Biochemist: Which surface of the bacterial nitrogen fixation protein NifX does this 94-residue minibinder cover?

The target is MKVAFATTDGVNIDEHFGRCGMFAVYELTKDDYKFIEMRKFAEGRDAAIEETKGMGQIHDERVADKVGRLSDCKIVYMTEIGGPSAARLVKKGMMPLKVKGVIPIEEALKLLLDKLKTSPPPWLKKAINNLS

The starting binder is HRPDEAEFEDAVAALVRLFSADDDRQDVVQELLEYLREILEARERGEEVPPSVEKRIRELERLLQRRYPSDDLDPETRRNYRAALRFVREFLEQ

Predicted complex (target, then binder):
């Protein structure tokens, strides 16, 4: 299954979903993980400016596009997410995962892999088995 | 935009607010989110939601209460927890 990470440096989970212009995408199996690509979006600085001017419709369209272009991922990690964005992810069958502070991507992957190997919750069992 | 979609959004937003990334309550919240999505999809297809799904959501709410002991919560976290339960119940009553 694919997992996306909101990142500014390609190493750490360090950014808000809506403000993030870059996501690292990894493939996760029952045994291992592998980096696939960086996905880049124009949402960062420009999205913040547009919200200040009250252009909520443009922000919604950009969030919908970001969600659509991540929709091959089953899990999306970030430091924070707004309610509307979280709802869009969940409707598309993606699970938002918030981290506290700055967490290395590879640490999060190792913890997730360990959870899969030991006692995966039903939603995670379903996510990995539907893709394998 | 349907009324049940607005209530879905409110419930998801409130549940996501309960997350801390290092919180062992995350599994319960994630299961709740998955069940809410299943209900929304069934309603969009005009299908009945099985009574077992609603029963399971109530079991998950009880598990969440065990992980949020009221005596140790700060006021903001307690309000967020109460709001999440309220929005989930409101969505179910659609």
């Amino acid at each position: 299954m694919k997992v996306a990470f909101a990142t500014t440096d390609g190493v750490n989970i360090d950014e808000h979903f809506g403000r993030c212009g870059m996501f690292a995408v990894y493939e996760l199996t029952k045994d291992d993980y592998k980096f696939i690509e960086m996905r880049k979006f124009a949402e960062g600085r420009d999205a913040a400016i547009e919200e200040t001017k009250g252009m909520g419709q443009i922000h919604d369209e950009r969030v919908a596009d970001k969600v659509g272009r991540l929709s091959d991922c089953k899990i999306v990690y970030m430091t924070e997410i707004g309610g509307p964005s979280a709802a869009r992810l969940v409707k598309k069958g993606m699970m938002p995962l918030k981290v506290k502070g700055v967490i290395p991507i590879e640490e999060a992957l190792k913890l997730l892999l360990d959870k899969l190997k030991t006692s995966p919750p039903p939603w995670l069992k379903k996510a990995i088995n539907n893709l394998s | 935009h349907r009324p049940d979609e607005a209530e879905f959004e409110d419930a998801v937003a409130a549940l996501v607010r309960l997350f801390s990334a290092d919180d062992d309550r995350q599994d319960v919240v994630q299961e709740l989110l998955e069940y809410l999505r299943e209900i929304l999809e069934a309603r969009e297809r005009g299908e009945e939601v099985p009574p077992s799904v609603e029963k399971r959501i109530r079991e998950l709410e009880r598990l969440l209460q065990r992980r949020y002991p009221s005596d140790d919560l700060d006021p903001e976290t307690r309000r967020n927890y109460r709001a999440a339960l309220r929005f989930v119940r409101e969505f179910l009553e659609q």

Structural biologist: Two binder helices and their connecting loop cover a target helix bearing Ala86, Ala87, Val90 and Lys91, a strand around Lys98, and a patch around Trp123. Every structure and binding outcome here is computed, not measured. Of the residues we discuss, those numbered below 50 are the binder's and the rest are the target's.

Biochemist: The first trial is E5K/S20E/A21V. Binder Glu5 forms a salt bridge with target Lys91, while loop residues Ser20 and Ala21 graze Lys98. Briefly, the predicted effect on binding?

Structural biologist: It impairs it. Glu20 pairs with Lys98 but sits near Glu80, Lys5 approaches Arg88, and Val21 finds no lasting contact. Like charges probably outweigh the new pairing.

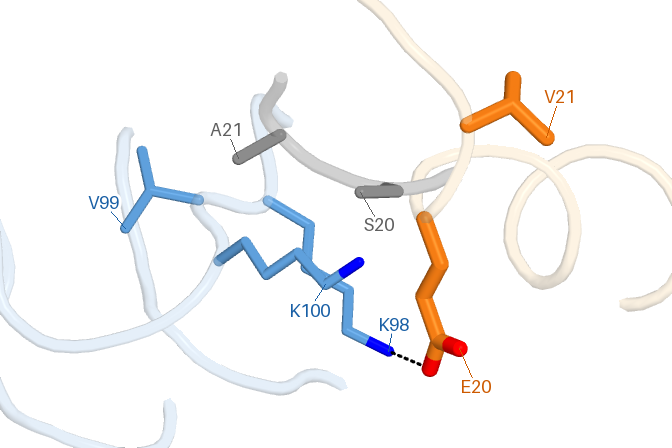
S20E/A21V near target Lys98, Val99 and Lys100, with old side chains gray, new ones orange and target residues blue. Throughout, dashed lines are the polar contacts of just the one model drawn; only those that persist from model to model count as bonds in the text.

Biochemist: In F8M/V12W/A21V, Phe8 starts against target Ala87, Val90 and Lys91, and Val12 against Ala86 and Ala87. Is this predicted to improve on the parent, our best design so far?

Structural biologist: No, a step backward. Trp12 reaches Val90 and Val21 settles against the strand, but Met8 disengages and Glu5 loses its salt bridge. The strand contacts apparently cannot compensate.

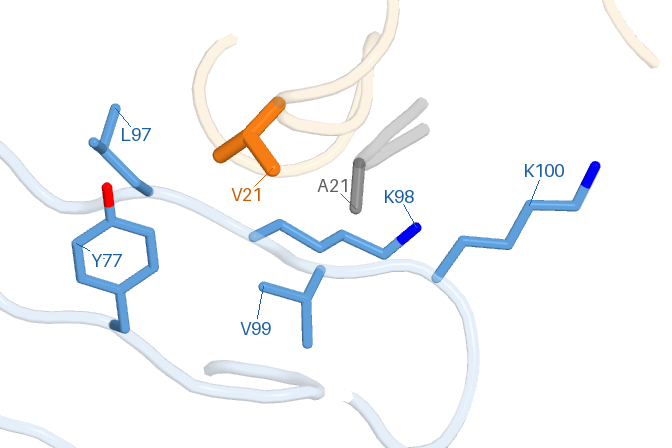
A21V beside target Tyr77, Leu97, Lys98 and Val99.

Biochemist: Binder Glu9 rests on Pro84 and Ala87, while Phe19 and Ser20 brush Lys98. Which way does predicted binding move with E9V/F19Q/S20W?

Structural biologist: It stays about flat. Val9 keeps the same neighbors, Gln19 hydrogen-bonds to the Pro96 backbone, and Trp20 lies along Lys98 to Lys100. Extra contacts need not bring a gain, and the parent stays.

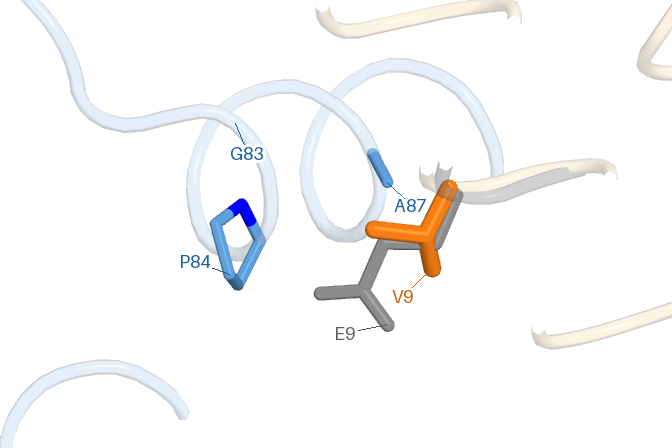
E9V beside target Gly83, Pro84 and Ala87.

Biochemist: Val16 skims target Ile81, Ala86, Pro96 and Lys98. In the second helix, Arg37 lies on Val90 and Lys91, and Leu40 on Lys91. What net effect is predicted for V16I/R37N/L40V?

Structural biologist: A net loss. Ile16 meets Pro96 and Asn37 hydrogen-bonds to the Val90 backbone, but Val40 hardly reaches Lys91. Shorter side chains may cover that target helix less well.

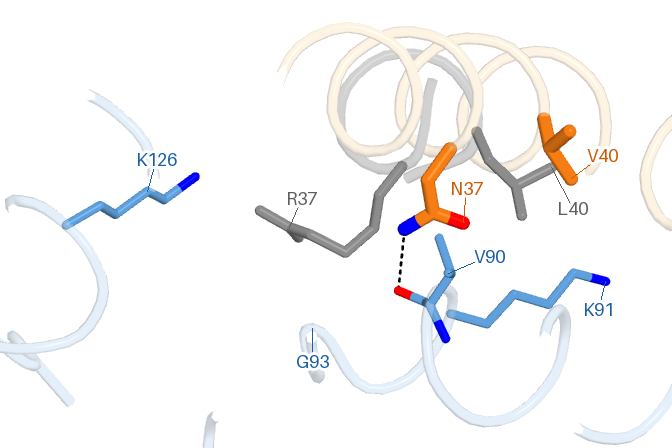
R37N/L40V near target Val90, Lys91 and Lys126.

Biochemist: What would you anticipate from F8M/A21S/E38D? Phe8 sits on the target helix, Ala21 grazes the strand, and Glu38 pairs with Lys126.

Structural biologist: A steep predicted decline. Ser21 makes a backbone hydrogen bond with Lys98, but Met8 and Asp38 hold nothing steadily, and Leu40 leaves Lys91. Flexible methionine may replace a flat ring poorly, and aspartate may be too short here.

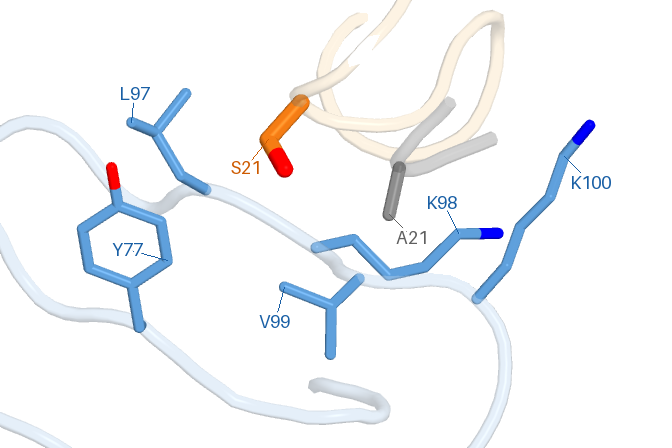
A21S beside target Leu97, Lys98 and Val99.

Biochemist: How does modeled binding shift, if at all, with E9D/V16N/L33M? Glu9 touches Pro84 and Ala87, Val16 is only loosely engaged, and Leu33 lies on Val90 and Met95.

Structural biologist: It shifts upward, and this becomes the parent. Asp9 forms a salt bridge with Lys91, and Met33 keeps leucine's partners. Asn16 hydrogen-bonds to the Ile81 backbone and to Lys98, which an amide can do and valine's side chain cannot. Binder Ala21, Asp22 and Gln26 also engage the Lys98 to Lys100 stretch. The polar links plausibly help, though no substitution is tested alone.

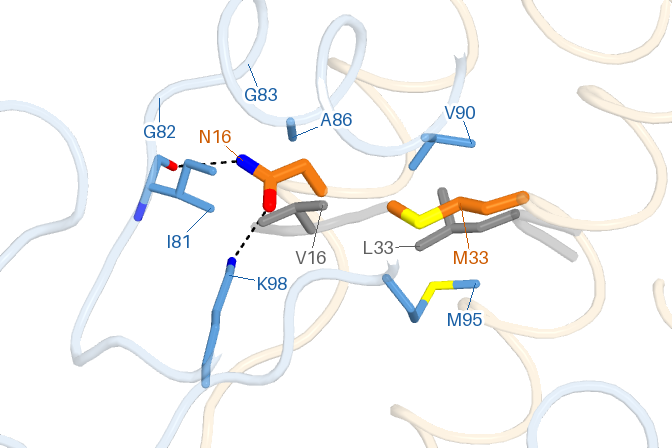
V16N/L33M among target Ile81, Ala86, Val90, Met95 and Lys98.

Biochemist: Phe8 now contacts Val90 and Lys91, Asp9 pairs with Lys91, and Met33 covers Val90 and Met95. Briefly, the prediction for F8M/D9N/M33S?

Structural biologist: It impairs binding badly. Met8 and Ser33 lose their hold, neutral Asn9 cannot form the salt bridge, and the binder shifts, breaking Asn16's bond to Ile81. Removing nonpolar bulk and charge together probably unseats it.

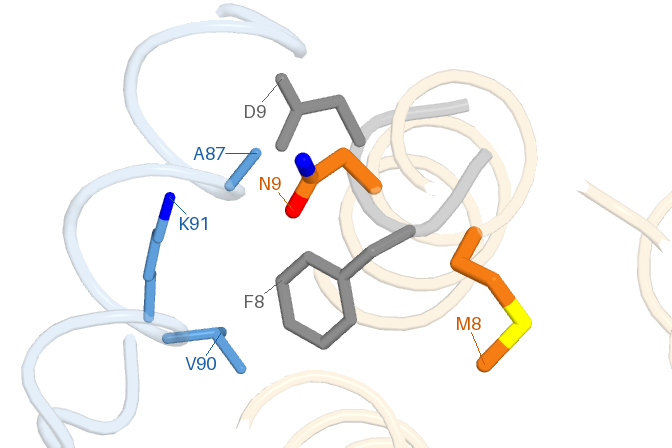
F8M/D9N near target Ala87, Val90 and Lys91.

Biochemist: Asp9 pairs with Lys91, Asp22 with Lys100, and Val12 nestles against Ala86, Ala87 and Val90. Is D9A/V12A/D22N predicted to beat the parent?

Structural biologist: No, it falls behind. The salt bridges go, and Ala12 touches only Ala87. Lost charge pairing and thinner packing could each contribute.

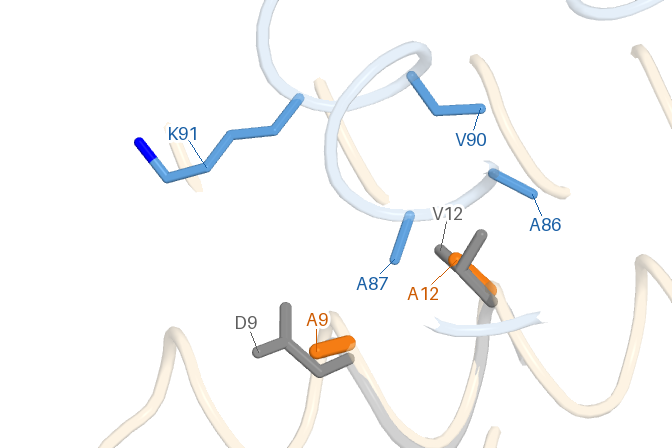
D9A/V12A against target Ala86, Ala87, Val90 and Lys91.

Biochemist: Asn16 links Ile81 and Lys98, Arg37 lies on Val90, and Leu40 on Lys91. In which direction does N16T/R37W/L40Y move predicted binding?

Structural biologist: Sharply downward. Thr16 retains only its Ala86 contact, Trp37 rests on Lys91 instead of Val90, and Tyr40 finds no steady partner. Threonine is polar, but seemingly lacks the reach for asparagine's hydrogen bonds.

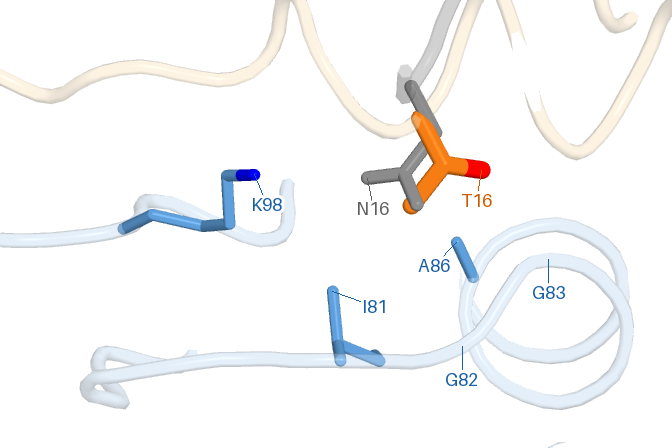
N16T among target Ile81, Ala86 and Lys98.

Biochemist: What is the computed net effect of F19Y/R37Y/E38S? Phe19 lies against Lys98 and bonds to it through the binder backbone. Arg37 touches Val90 near the like-charged Lys126, which pairs with Glu38.

Structural biologist: A large net loss. Tyr19 behaves like phenylalanine and Tyr37 spreads over Val90, Lys91 and Gly93, but Ser38 scarcely reaches Lys126. Glu5's salt bridge and Glu31's hold on Trp123 also vanish. These losses likely outweigh any relief from repulsion.

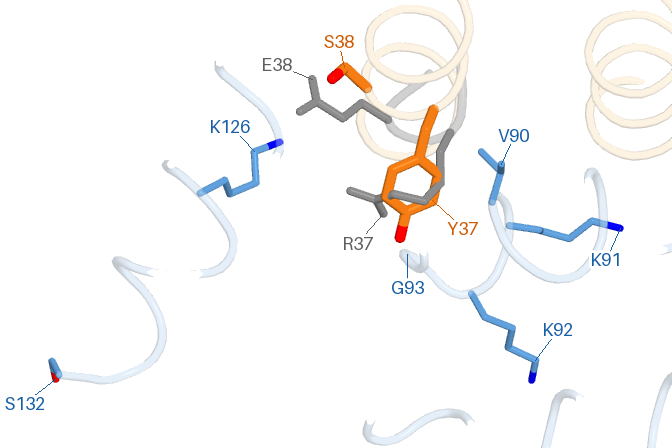
R37Y/E38S near target Val90, Lys91, Gly93 and Lys126.

Biochemist: Val12, Arg37 and Leu40 all lean on the target helix carrying Val90 and Lys91. What would you expect from V12S/R37A/L40M?

Structural biologist: A severe predicted decline, with no reliable placement of the binder, so new contacts cannot be read. Serine and alanine may leave too little surface to cover Val90.

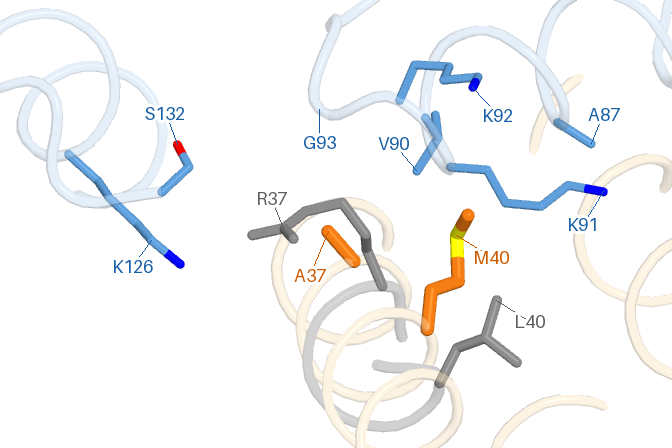
R37A/L40M laid onto the parent's pose, near target Val90 and Lys91.

Biochemist: Asn16 bonds to Ile81 and Lys98, Asp22 pairs with Lys100, and Gln26 bonds to the Lys98 backbone. How does predicted binding shift with N16Y/D22P/Q26R?

Structural biologist: It shifts far downward. Arg26 keeps its backbone bond and Tyr16 still bonds to Ile81, but Tyr16 misses Lys98 and Pro22 lets go of Lys100. Phe8 also leaves Val90. The bulky ring may fit poorly where asparagine spans the gap.

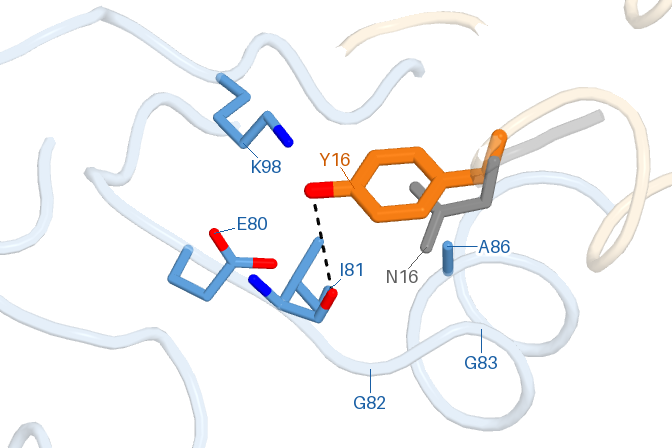
N16Y among target Ile81, Ala86 and Lys98.

Biochemist: Glu5 pairs with Lys91, while Asn16 and Phe19 engage Lys98. Briefly, E5R/N16A/F19A and predicted binding?

Structural biologist: It is greatly impaired. Arg5 brings positive charge beside Lys91, Ala16 keeps only its backbone bond to Lys98, and Ala19 barely reaches that lysine. Repulsion probably compounds the missing side-chain interactions.

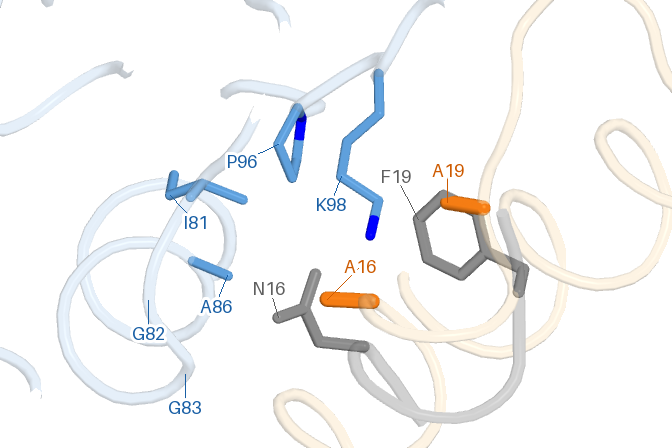
N16A/F19A near target Ile81, Pro96 and Lys98.

Biochemist: Val12 sits on Ala86, Ala87 and Val90, Asn16 links Ile81 and Lys98, and Ala21 lies along Lys98 to Lys100. Is V12A/N16V/A21P a predicted improvement?

Structural biologist: No, a setback. Ala12 again touches only Ala87, Val16 touches Ala86 without hydrogen bonding, and Pro21 keeps Val99 and Lys100. This fits a preference for asparagine at 16, though the smaller residue at 12 may share the blame.

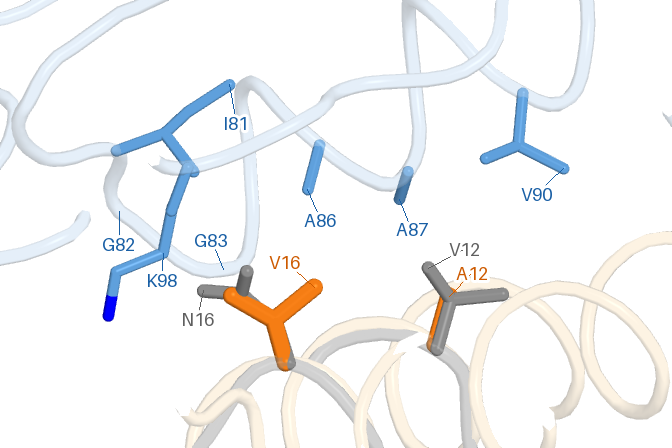
V12A/N16V near target Ile81, Ala86, Ala87 and Val90.

Biochemist: Phe8 contacts Val90 and Lys91, and Ala13 sits against Gly83. Glu31 lies on Pro122 and Trp123, bonding to the latter's backbone. Where does F8Y/A13L/E31L send modeled binding?

Structural biologist: Steeply downward, and the binder's position is too uncertain to assign contacts. Leucine's side chain cannot make Glu31's hydrogen bond and might crowd Gly83 at position 13, but that is conjecture.

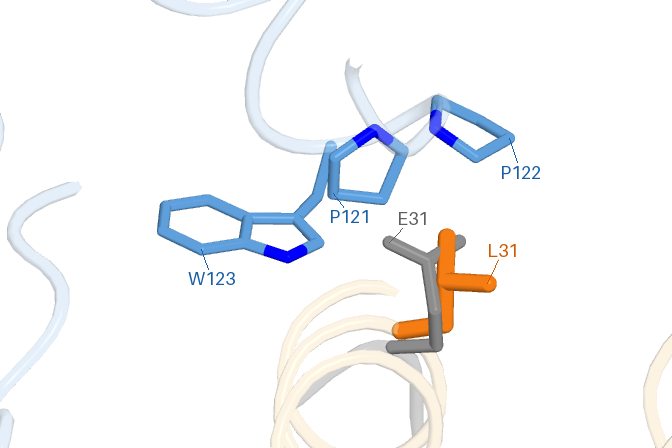
E31L beside target Pro121, Pro122 and Trp123.

Biochemist: Val12 fits against the target helix, while Gln26 and Glu31 bond to the backbone at Lys98 and Trp123, respectively. What net effect is predicted for V12L/Q26E/E31V?

Structural biologist: A heavy net loss, again without a trustworthy pose. Glutamate lacks glutamine's hydrogen-bond donor, and position 31 once more turns nonpolar. Either could matter, as could the larger Leu12.

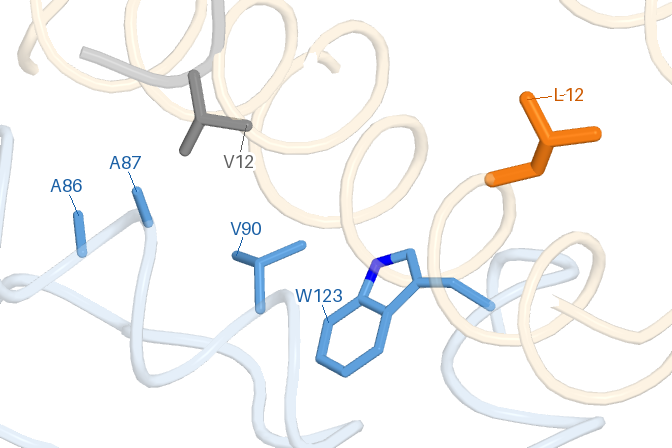
V12L laid onto the parent's pose, near target Ala86, Ala87 and Val90.

Biochemist: Ala21 lies along the strand. Gln30 contacts Met95 and Trp123 and bonds to the Pro96 backbone, while Glu34 touches Trp123 and pairs with Lys126. What would you anticipate from A21G/Q30V/E34D?

Structural biologist: A predicted improvement, making this the parent. Gly21 only brushes the strand, Val30 keeps Met95 and Trp123 without the hydrogen bond, Asp34 preserves glutamate's interactions, and Gln26 gains contact with Leu97. Compact valine may suit those nonpolar neighbors, but the contacts do not clearly explain the gain.

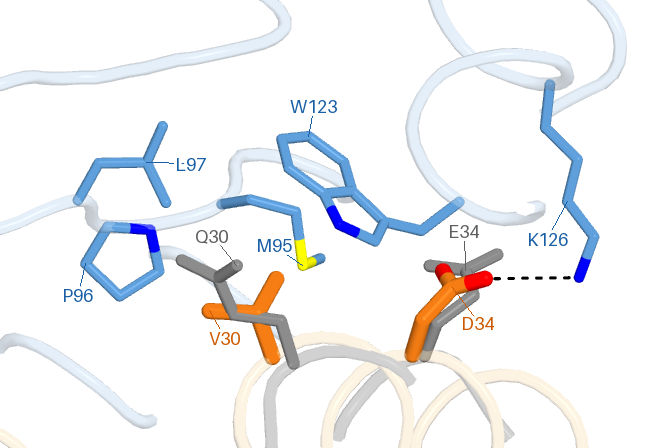
Q30V/E34D near target Met95, Trp123 and Lys126.

Biochemist: Which design is best overall?

Structural biologist: That one, carrying E9D/V16N/A21G/Q30V/L33M/E34D. It is predicted to bind far better than the starting design, with a confidently modeled interface.

Its sequence is HRPDEAEFDDAVAALNRLFSGDDDRQDVVVELMDYLREILEARERGEEVPPSVEKRIRELERLLQRRYPSDDLDPETRRNYRAALRFVREFLEQ

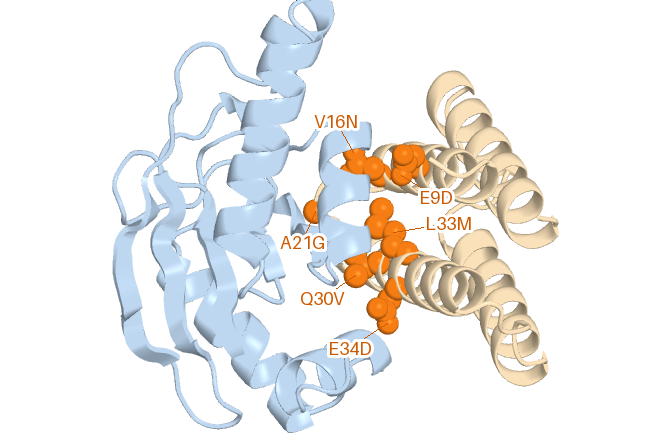
The final complex, with the target pale blue, the binder pale orange and side chains that differ from the start as orange spheres.

Biochemist: So what does this target want from a binder?

Structural biologist: The predictions favor nonpolar cover ringed by acidic side chains. Binder Phe8, Val12, Met33 and Leu40, together with Arg37, cover the target helix around Val90, while Val30 meets Met95 and Trp123. Acids face the target's lysines: Glu5 and Asp9 at Lys91, Asp27 at Lys115, and Asp34 and Glu38 at Lys126. Hydrogen bonds come from Asn16 to Ile81 and Lys98, and from Gln26 and Glu31 to the target backbone.

Because substitutions come in groups, the cautions are inferences. The predictions argue against positive charge at binder position 5, methionine at 8, shrinking 12, 37 or 38, replacing Asn16, and nonpolar side chains at 31. They favor side chains of the right length and chemistry over simply adding contacts.